A binder for this site on the HIT domain-containing protein from Entomoplasmatales had to cover greasy side chains carried largely on loops, with amides and histidines close by. The chemical problem was to bury the nonpolar surface without leaving polar groups cut off from both water and a partner.

Target sequence: MLKKDCLFCQIINGEVPSSKVYENEYVYAFLDIFPNSDGHTLVIPKLHSDYFSDTEDLYLAEVAKASKLIANRIYDTLKPKGINYIINEKEEAFQQVFHYHMHVIPKYHRQEGYNFNINPNDDLTSLDEIKNKIAIK

The starting design was a helical minibinder of 75 residues: RPLTREEAAARLERVIERLKRDPEMRAKAERVEAYVQRQGAARVVSRMPPEALDLGPERFDRYVRLYVDAFDGMQ

Structure prediction before any mutation:
Amino acid sequence: MLKKDCLFCQIINGEVPSSKVYENEYVYAFLDIFPNSDGHTLVIPKLHSDYFSDTEDLYLAEVAKASKLIANRIYDTLKPKGINYIINEKEEAFQQVFHYHMHVIPKYHRQEGYNFNINPNDDLTSLDEIKNKIAIK
Amino acid sequence: RPLTREEAAARLERVIERLKRDPEMRAKAERVEAYVQRQGAARVVSRMPPEALDLGPERFDRYVRLYVDAFDGMQ
Repeated sequence: MLKKDCLFCQIINGEVPSSKVYENEYVYAFLDIFPNSDGHTLVIPKLHSDYFSDTEDLYLAEVAKASKLIANRIYDTLKPKGINYIINEKEEAFQQVFHYHMHVIPKYHRQEGYNFNINPNDDLTSLDEIKNKIAIK
Repeated sequence: RPLTREEAAARLERVIERLKRDPEMRAKAERVEAYVQRQGAARVVSRMPPEALDLGPERFDRYVRLYVDAFDGMQ
């Protein structure tokens, strides 16, 4: 189901122009207008969900399969040295459009394109405590 | 009615300047401005789908605003 005030839903239904890369029954994929690198692609489910964590399993699987297909095409044509696959969930993790999307970001040189800065937290909790809280039986 | 690439580049920069004056959009507009300054407005416009220039001035400005609002700062 498409959400009327969502930019990505508007792209899926043609209200907003995009550079489409791939489409099937479940998935729409298009180039980021502000790419980190040549071939930076967004792969999104056609059924609106705000986050990775509340997207239906079928659509998660179809986005993953489409991302792989697109990545292989990128390797064959643009010849990057690697690819970063990024999912940001919620604002504190840099999500700005609340329609689940997978970034496929080609990497041509280590110091160019997508780079991350690590700010380590020295006050991490013990592994046993964290395991006891999050392990799934 | 369609914009030339030069007109679109000028409008891109003008929309960003307007959005910097909006408190809710200022931080996003500043990040997009930095990206556009590094890349060049003409280069950014050249990457847009061709249909974006066919929107005409008013709809092009809305198109730009939508993408500024969506910019995630992963640059």

Every structure and outcome here was computed, and none was tested by experiment.

At the start, the target's Phe34 was surrounded by the binder's Val32, Tyr35, Val44, Tyr67 and Phe71. The target's Pro17 met the binder's Pro49, Glu51, Leu55 and Tyr63, while the binder's tail hydrogen-bonded to the target's Asn36 and His103. Each step modified the running best and was compared with it. All substitutions were in the binder.

## Step 1: Met74

Met74→Ser left predicted binding about the same, and the running best stayed. In the tail, methionine had lain against the target's Ile86, His103 and Tyr114 and made a backbone hydrogen bond to Asn36. Serine only grazed Tyr114, and the binder's Gln75 also lost its bond to Asn36. These tail contacts apparently counted for little.

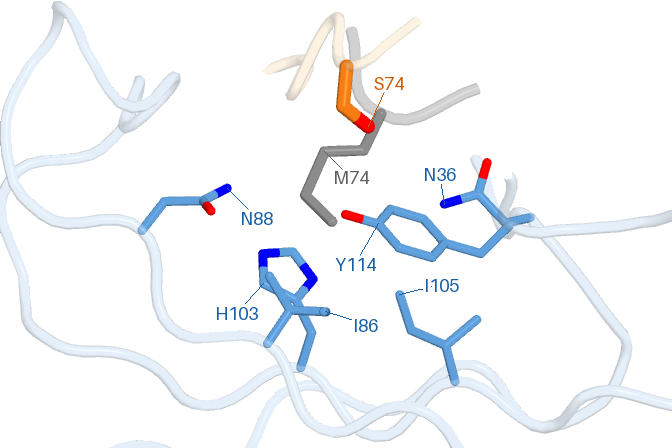
Met74→Ser near the target's Asn36, Ile86, His103 and Tyr114, with the old side chain gray, the new one orange and target residues blue. The close-ups each come from a single predicted structure, whose polar contacts are dashed; the discussion ignores those that don't recur across predictions.

## Step 2: Pro49

Pro49→Thr was predicted to bind more weakly and was dropped. The proline, in the loop before helix 4, had rested on the target's Pro17 and Ser18, whereas threonine touched Ser19 instead. The tail also lost contacts with the target's Ile86 and Asn36. Proline restricts the backbone, so it may have held this loop in a shape suited to the target.

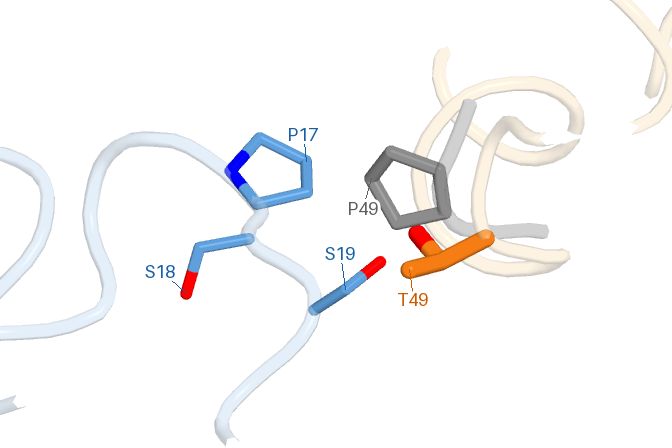
Pro49→Thr beside the target's Pro17, Ser18 and Ser19.

## Step 3: Leu66 and Ala70

With Leu66→Trp and Ala70→Ser together in helix 5, the design was less likely to bind, by the model, and neither was kept. Tryptophan retained leucine's contact with the target's Leu7 and added Val16. Serine settled against the target's Val97, which alanine had only brushed. Meanwhile, the binder's Val44 left the target's Phe34, and its Asp72 left Gln96. The added bulk may have shifted the binder, though neither substitution could be blamed alone.

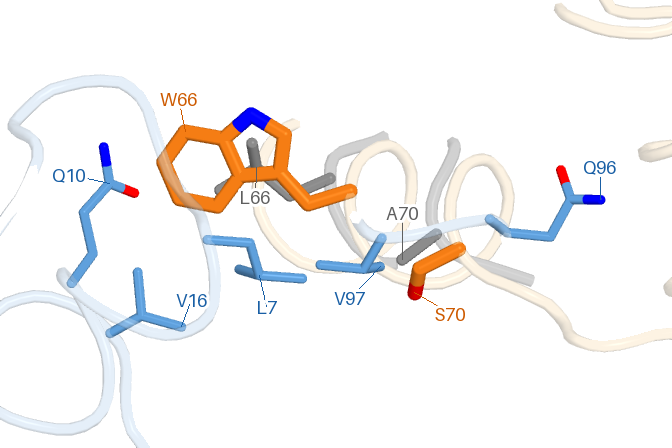
Leu66→Trp and Ala70→Ser with the target's Leu7, Val16, Gln96 and Val97.

## Step 4: Leu55

Leu55→Lys weakened predicted binding and was discarded. From helix 4, leucine had covered part of the target's Pro17, but lysine found no stable contact. A long, charged side chain may have favored the solvent over a proline ring, which offers it no countercharge.

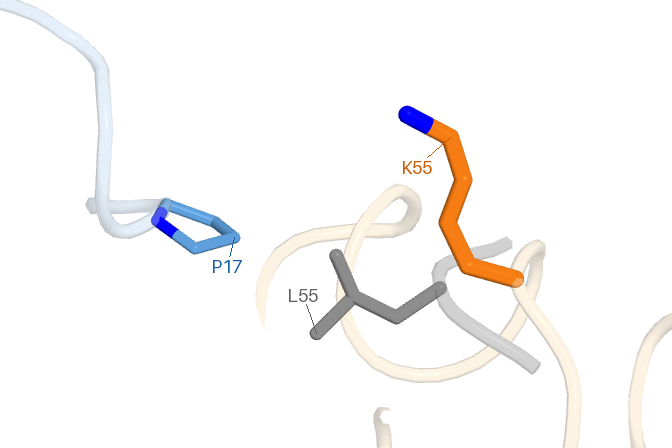
Leu55→Lys near the target's Pro17.

## Step 5: Pro49

Pro49→Gln made the design far less likely to bind, by the model, so proline stayed. The contacts with the target's Pro17 and Ser18 gave way to a complex too uncertain to interpret. Since threonine had also fared worse, the proline's rigidity or compact shape probably mattered.

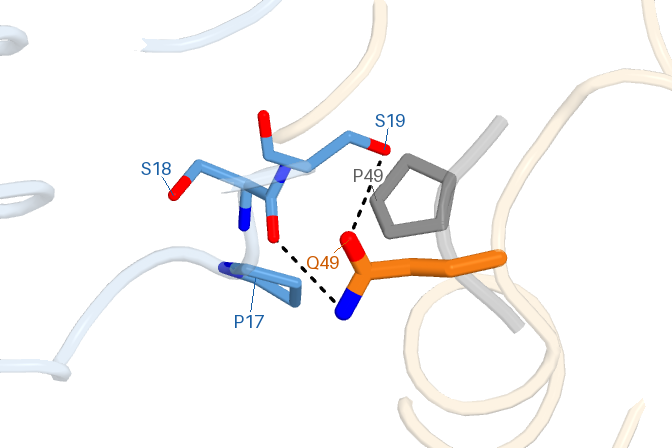
Pro49→Gln with the target's Pro17, Ser18 and Ser19.

## Step 6: Tyr35 and Met74

The combination of Tyr35→Val and Met74→Tyr was predicted to bind much more weakly and was rejected. In helix 2, Tyr35 had packed against the target's Phe34 and Pro35 and hydrogen-bonded to the Pro35 backbone. Valine, short and lacking a hydroxyl, scarcely reached Phe34, and the binder's Val44 and Tyr67 lost that ring too.

Tyr74 lay against the target's Asn36, His103 and Tyr114, without methionine's backbone bond. The binder's Asp72 left the target's Gln96 but gained a bond to His101 and packing with His103. Losing the cover around Phe34 was a plausible cause, although the two substitutions were not separated.

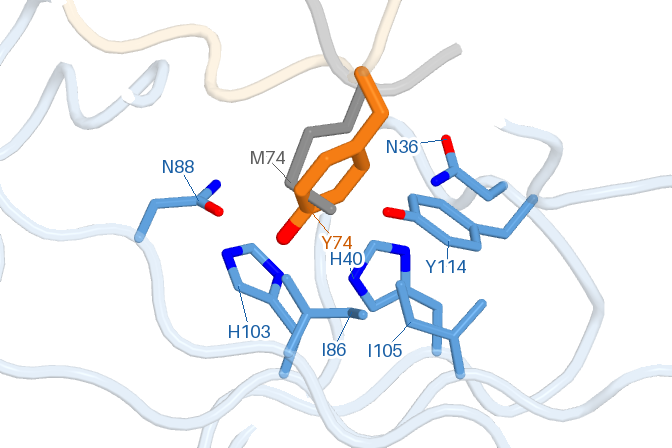
Met74→Tyr among the target's Asn36, Ile86, His103 and Tyr114.

## Step 7: Leu55

After Leu55→Asn, the design was about as likely to bind as before, by the model, and leucine was retained. Asparagine hardly touched the target's Pro17, and the binder's Asp72 lost contact with the target's Gln96. Leucine's packing thus seemed dispensable, suggesting that lysine's penalty had come from its charge or length.

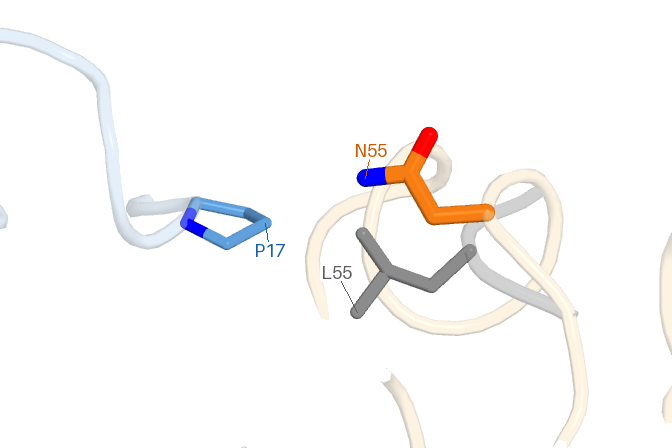
Leu55→Asn near the target's Pro17.

## Step 8: Leu66

Leu66→Met was predicted to bind more tightly and became the running best. Methionine kept the contact with the target's Leu7 and extended to Val16, while the binder's Met74 slipped off the target's Ile86. Tryptophan had reached both Leu7 and Val16 too, so reach alone was an incomplete explanation. A slim, flexible chain may have fitted this nonpolar patch with less disturbance.

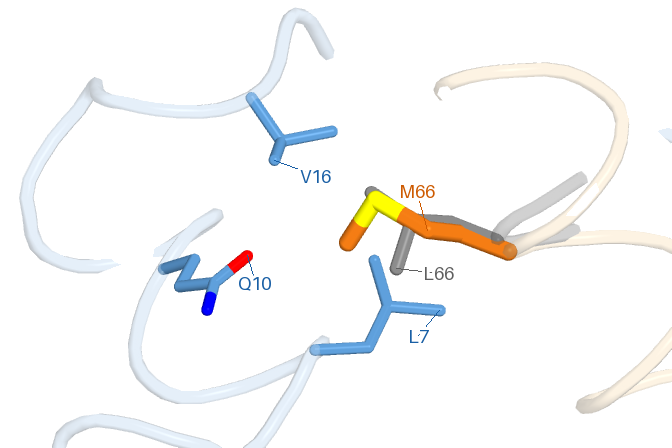
Leu66→Met beside the target's Leu7, Gln10 and Val16.

## Step 9: Phe71

By the model, Phe71→Met made binding less likely, and it was not carried forward. Just past helix 5, both side chains touched the target's Phe34. The binder's Asp72 even gained hydrogen bonds to the target's His101 and the Gln96 backbone. A flat, rigid ring may have suited Phe34 better than a flexible chain, enough to outweigh those bonds.

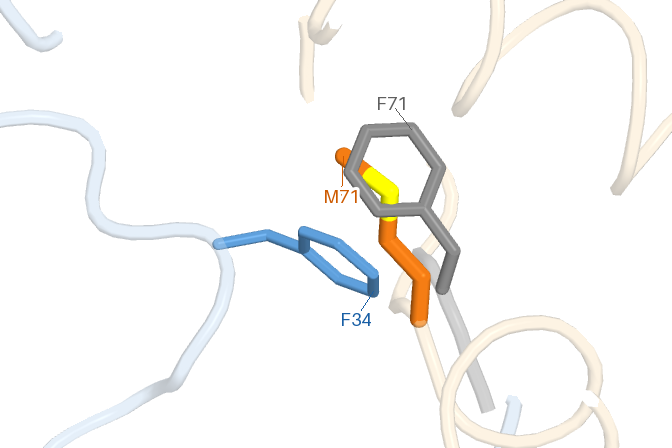
Phe71→Met next to the target's Phe34.

## Step 10: Val68

Val68→Leu led to much weaker predicted binding, so valine remained. From helix 5, valine had only skimmed the target's Phe34. Leucine pressed against it, while the binder's Val32 lost its own contact with that ring. The larger side chain probably crowded a pocket that was already well filled.

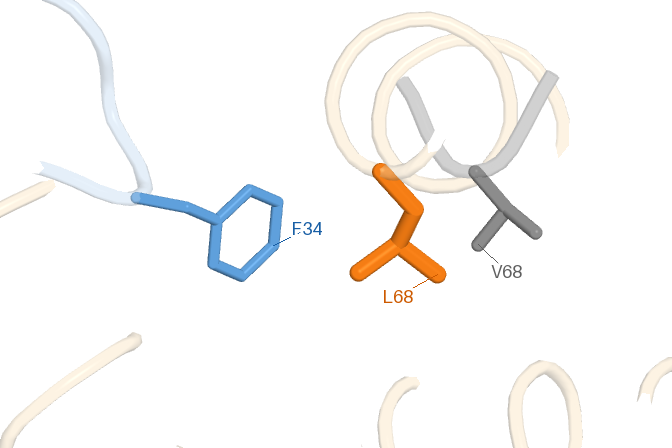
Val68→Leu next to the target's Phe34.

## Step 11: Tyr63

Tyr63→Phe made no clear difference to predicted binding and was not adopted. Either ring lay against the target's Val16, Pro17 and Ile33 from helix 5. This nonpolar patch seemed to have little use for the hydroxyl.

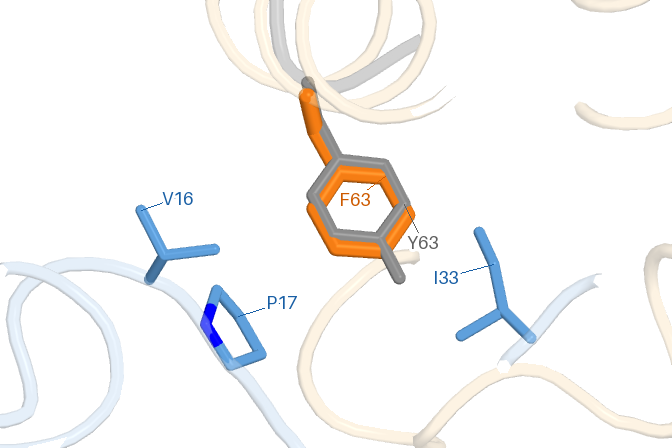
Tyr63→Phe with the target's Val16, Pro17 and Ile33.

## Step 12: Ala70 and Phe71

Ala70→Gly with Phe71→Tyr gave a design more likely to bind, by the model, and both entered the running best. Glycine, at the end of helix 5, lost alanine's faint contact with the target's Leu7 but still brushed Gln96 and Val97. Tyrosine kept an aromatic ring on the target's Phe34, with no new hydrogen bond to the target. The contacts did not explain the gain, and either substitution could have contributed.

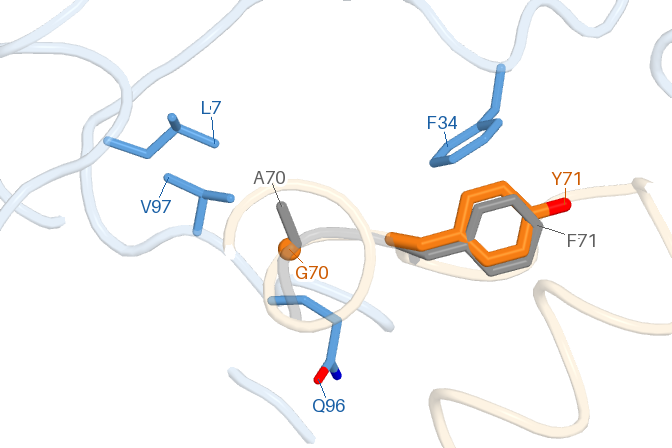
Ala70→Gly and Phe71→Tyr with the target's Leu7, Phe34, Gln96 and Val97.

## Step 13: Glu6

Predicted binding was essentially unchanged by Glu6→Ala, and glutamate stayed. Neither residue made a lasting contact with the target from this position in helix 1, consistent with a neutral result.

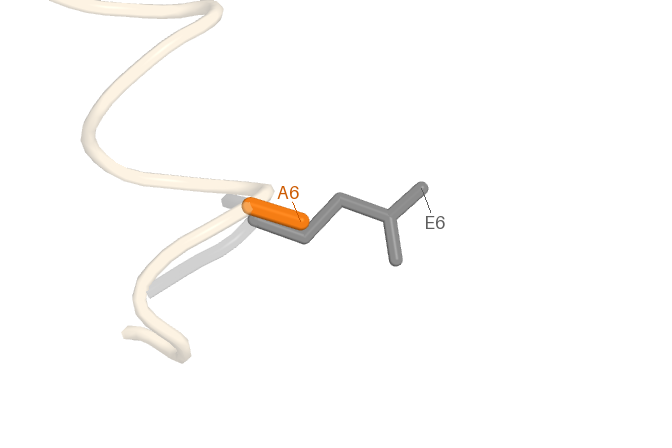
Glu6→Ala, with no target residue close enough to be drawn.

## Step 14: Tyr67

With Tyr67→His, the design was predicted to bind more tightly and took over as the running best. By then this helix 5 tyrosine touched the target's Leu7, Ile33 and Phe34, and histidine kept all of them. A smaller flat ring may have fitted more comfortably, but the unchanged contacts left the reason open.

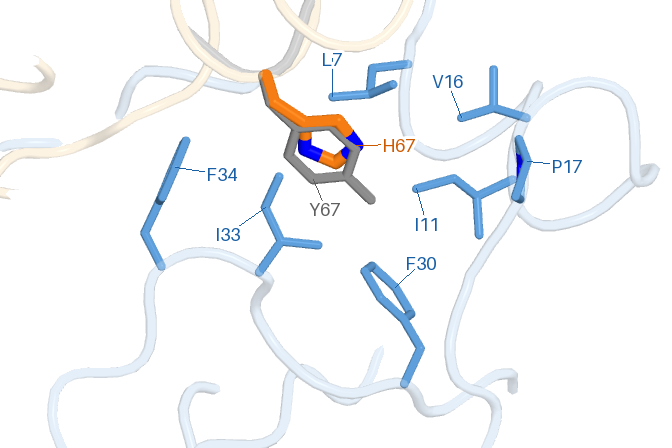
Tyr67→His among the target's Leu7, Ile11, Ile33 and Phe34.

## Step 15: Asp69

Asp69→Val left the design far less likely to bind, by the model, and was rejected. Aspartate had made only glancing contact with the target's Gln96, and the variant could not be placed reliably. So slight a contact hardly explained the loss. A β-branched, nonpolar residue may have disturbed the end of helix 5.

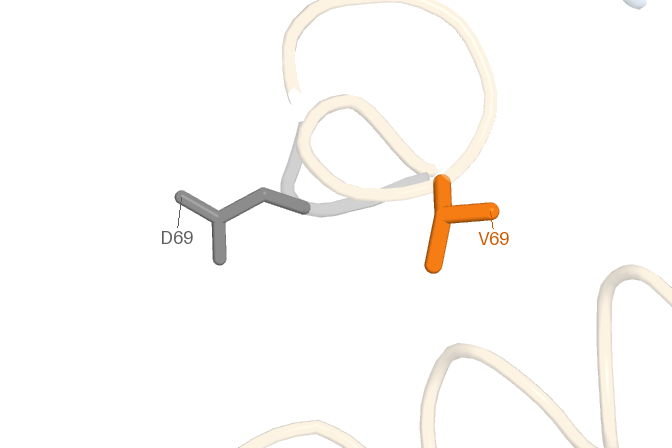
Asp69→Val, with the variant laid onto the earlier design's pose and no target residue close enough to be drawn.

## Step 16: Val68 and Tyr71

Together, Val68→Lys and Tyr71→Ile were predicted to bind much more weakly, and both were dropped. Lysine traded valine's light touch on the target's Phe34 for one on Gln96, while isoleucine still met Phe34. New contacts from the binder's Lys28 to the target's Gln96, and its Asp72 to Phe94, suggested a shifted pose. Enlarging residue 68 and removing the ring at 71 had each hurt before, so both may have contributed.

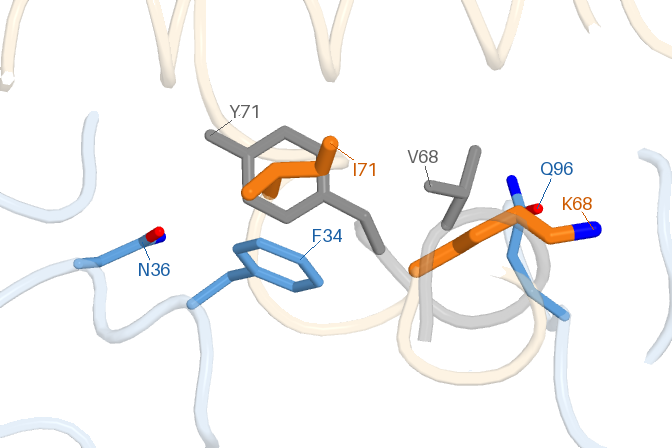
Val68→Lys and Tyr71→Ile with the target's Phe34, Asn36 and Gln96, the old binder laid onto the new pose.

## Step 17: Glu51

Glu51→Arg was less likely to bind, by the model, and was not kept. Both residues touched the target's Pro17 from helix 4, so the contacts gave no reason. The charge reversal may have been unfavorable, since negative charge generally stabilizes the start of a helix.

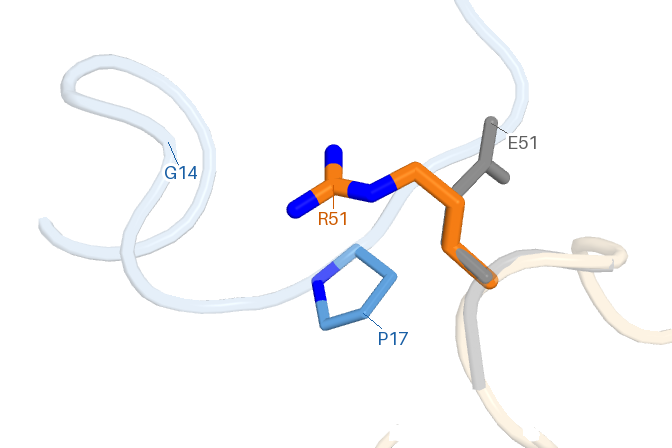
Glu51→Arg near the target's Gly14 and Pro17.

## The final design

The best design overall came from step 14 and carried Leu66→Met, Tyr67→His, Ala70→Gly and Phe71→Tyr. It was predicted to bind far more tightly than the start, with a confidently modelled interface.

Final sequence: RPLTREEAAARLERVIERLKRDPEMRAKAERVEAYVQRQGAARVVSRMPPEALDLGPERFDRYVRMHVDGYDGMQ

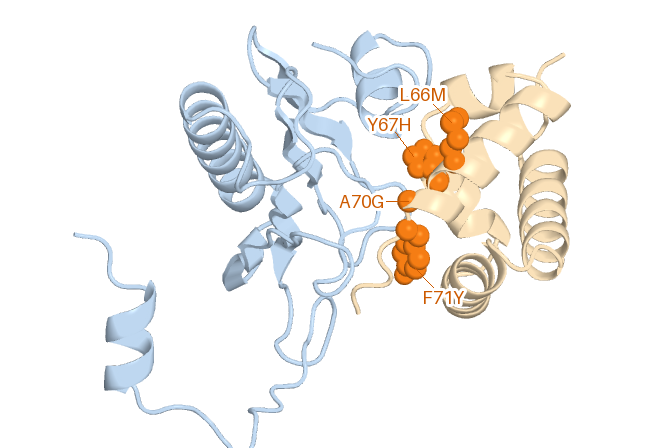
The final complex, with the target pale blue, the binder pale orange and side chains that differ from the start as orange spheres.

## What the target wanted

The predictions favored a close, uncrowded fit around the target's Phe34. The binder supplied it with Val32 and Val44, a Tyr35 that also bonded to the target's Pro35 backbone, histidine at 67 and an aromatic ring at 71. Tyrosine at 71 was favored in combination with Gly70.

The target's Leu7 was best served by a flexible methionine at binder position 66, and its Val16, Pro17 and Ile33 accepted either tyrosine or phenylalanine at 63. Beside the target's Pro17, the model preferred proline at 49 and glutamate at 51. The binder's Asp72 and Met74 bonded to the target's His103 and Asn36, although position 74 tolerated serine.

The predictions argued against replacing the binder's Pro49, enlarging Val68, putting valine at 69, removing the ring at 71, or placing positive charge at 51 or 55. Extra contacts alone were a poor guide, since several variants gained them and were still predicted to bind more weakly.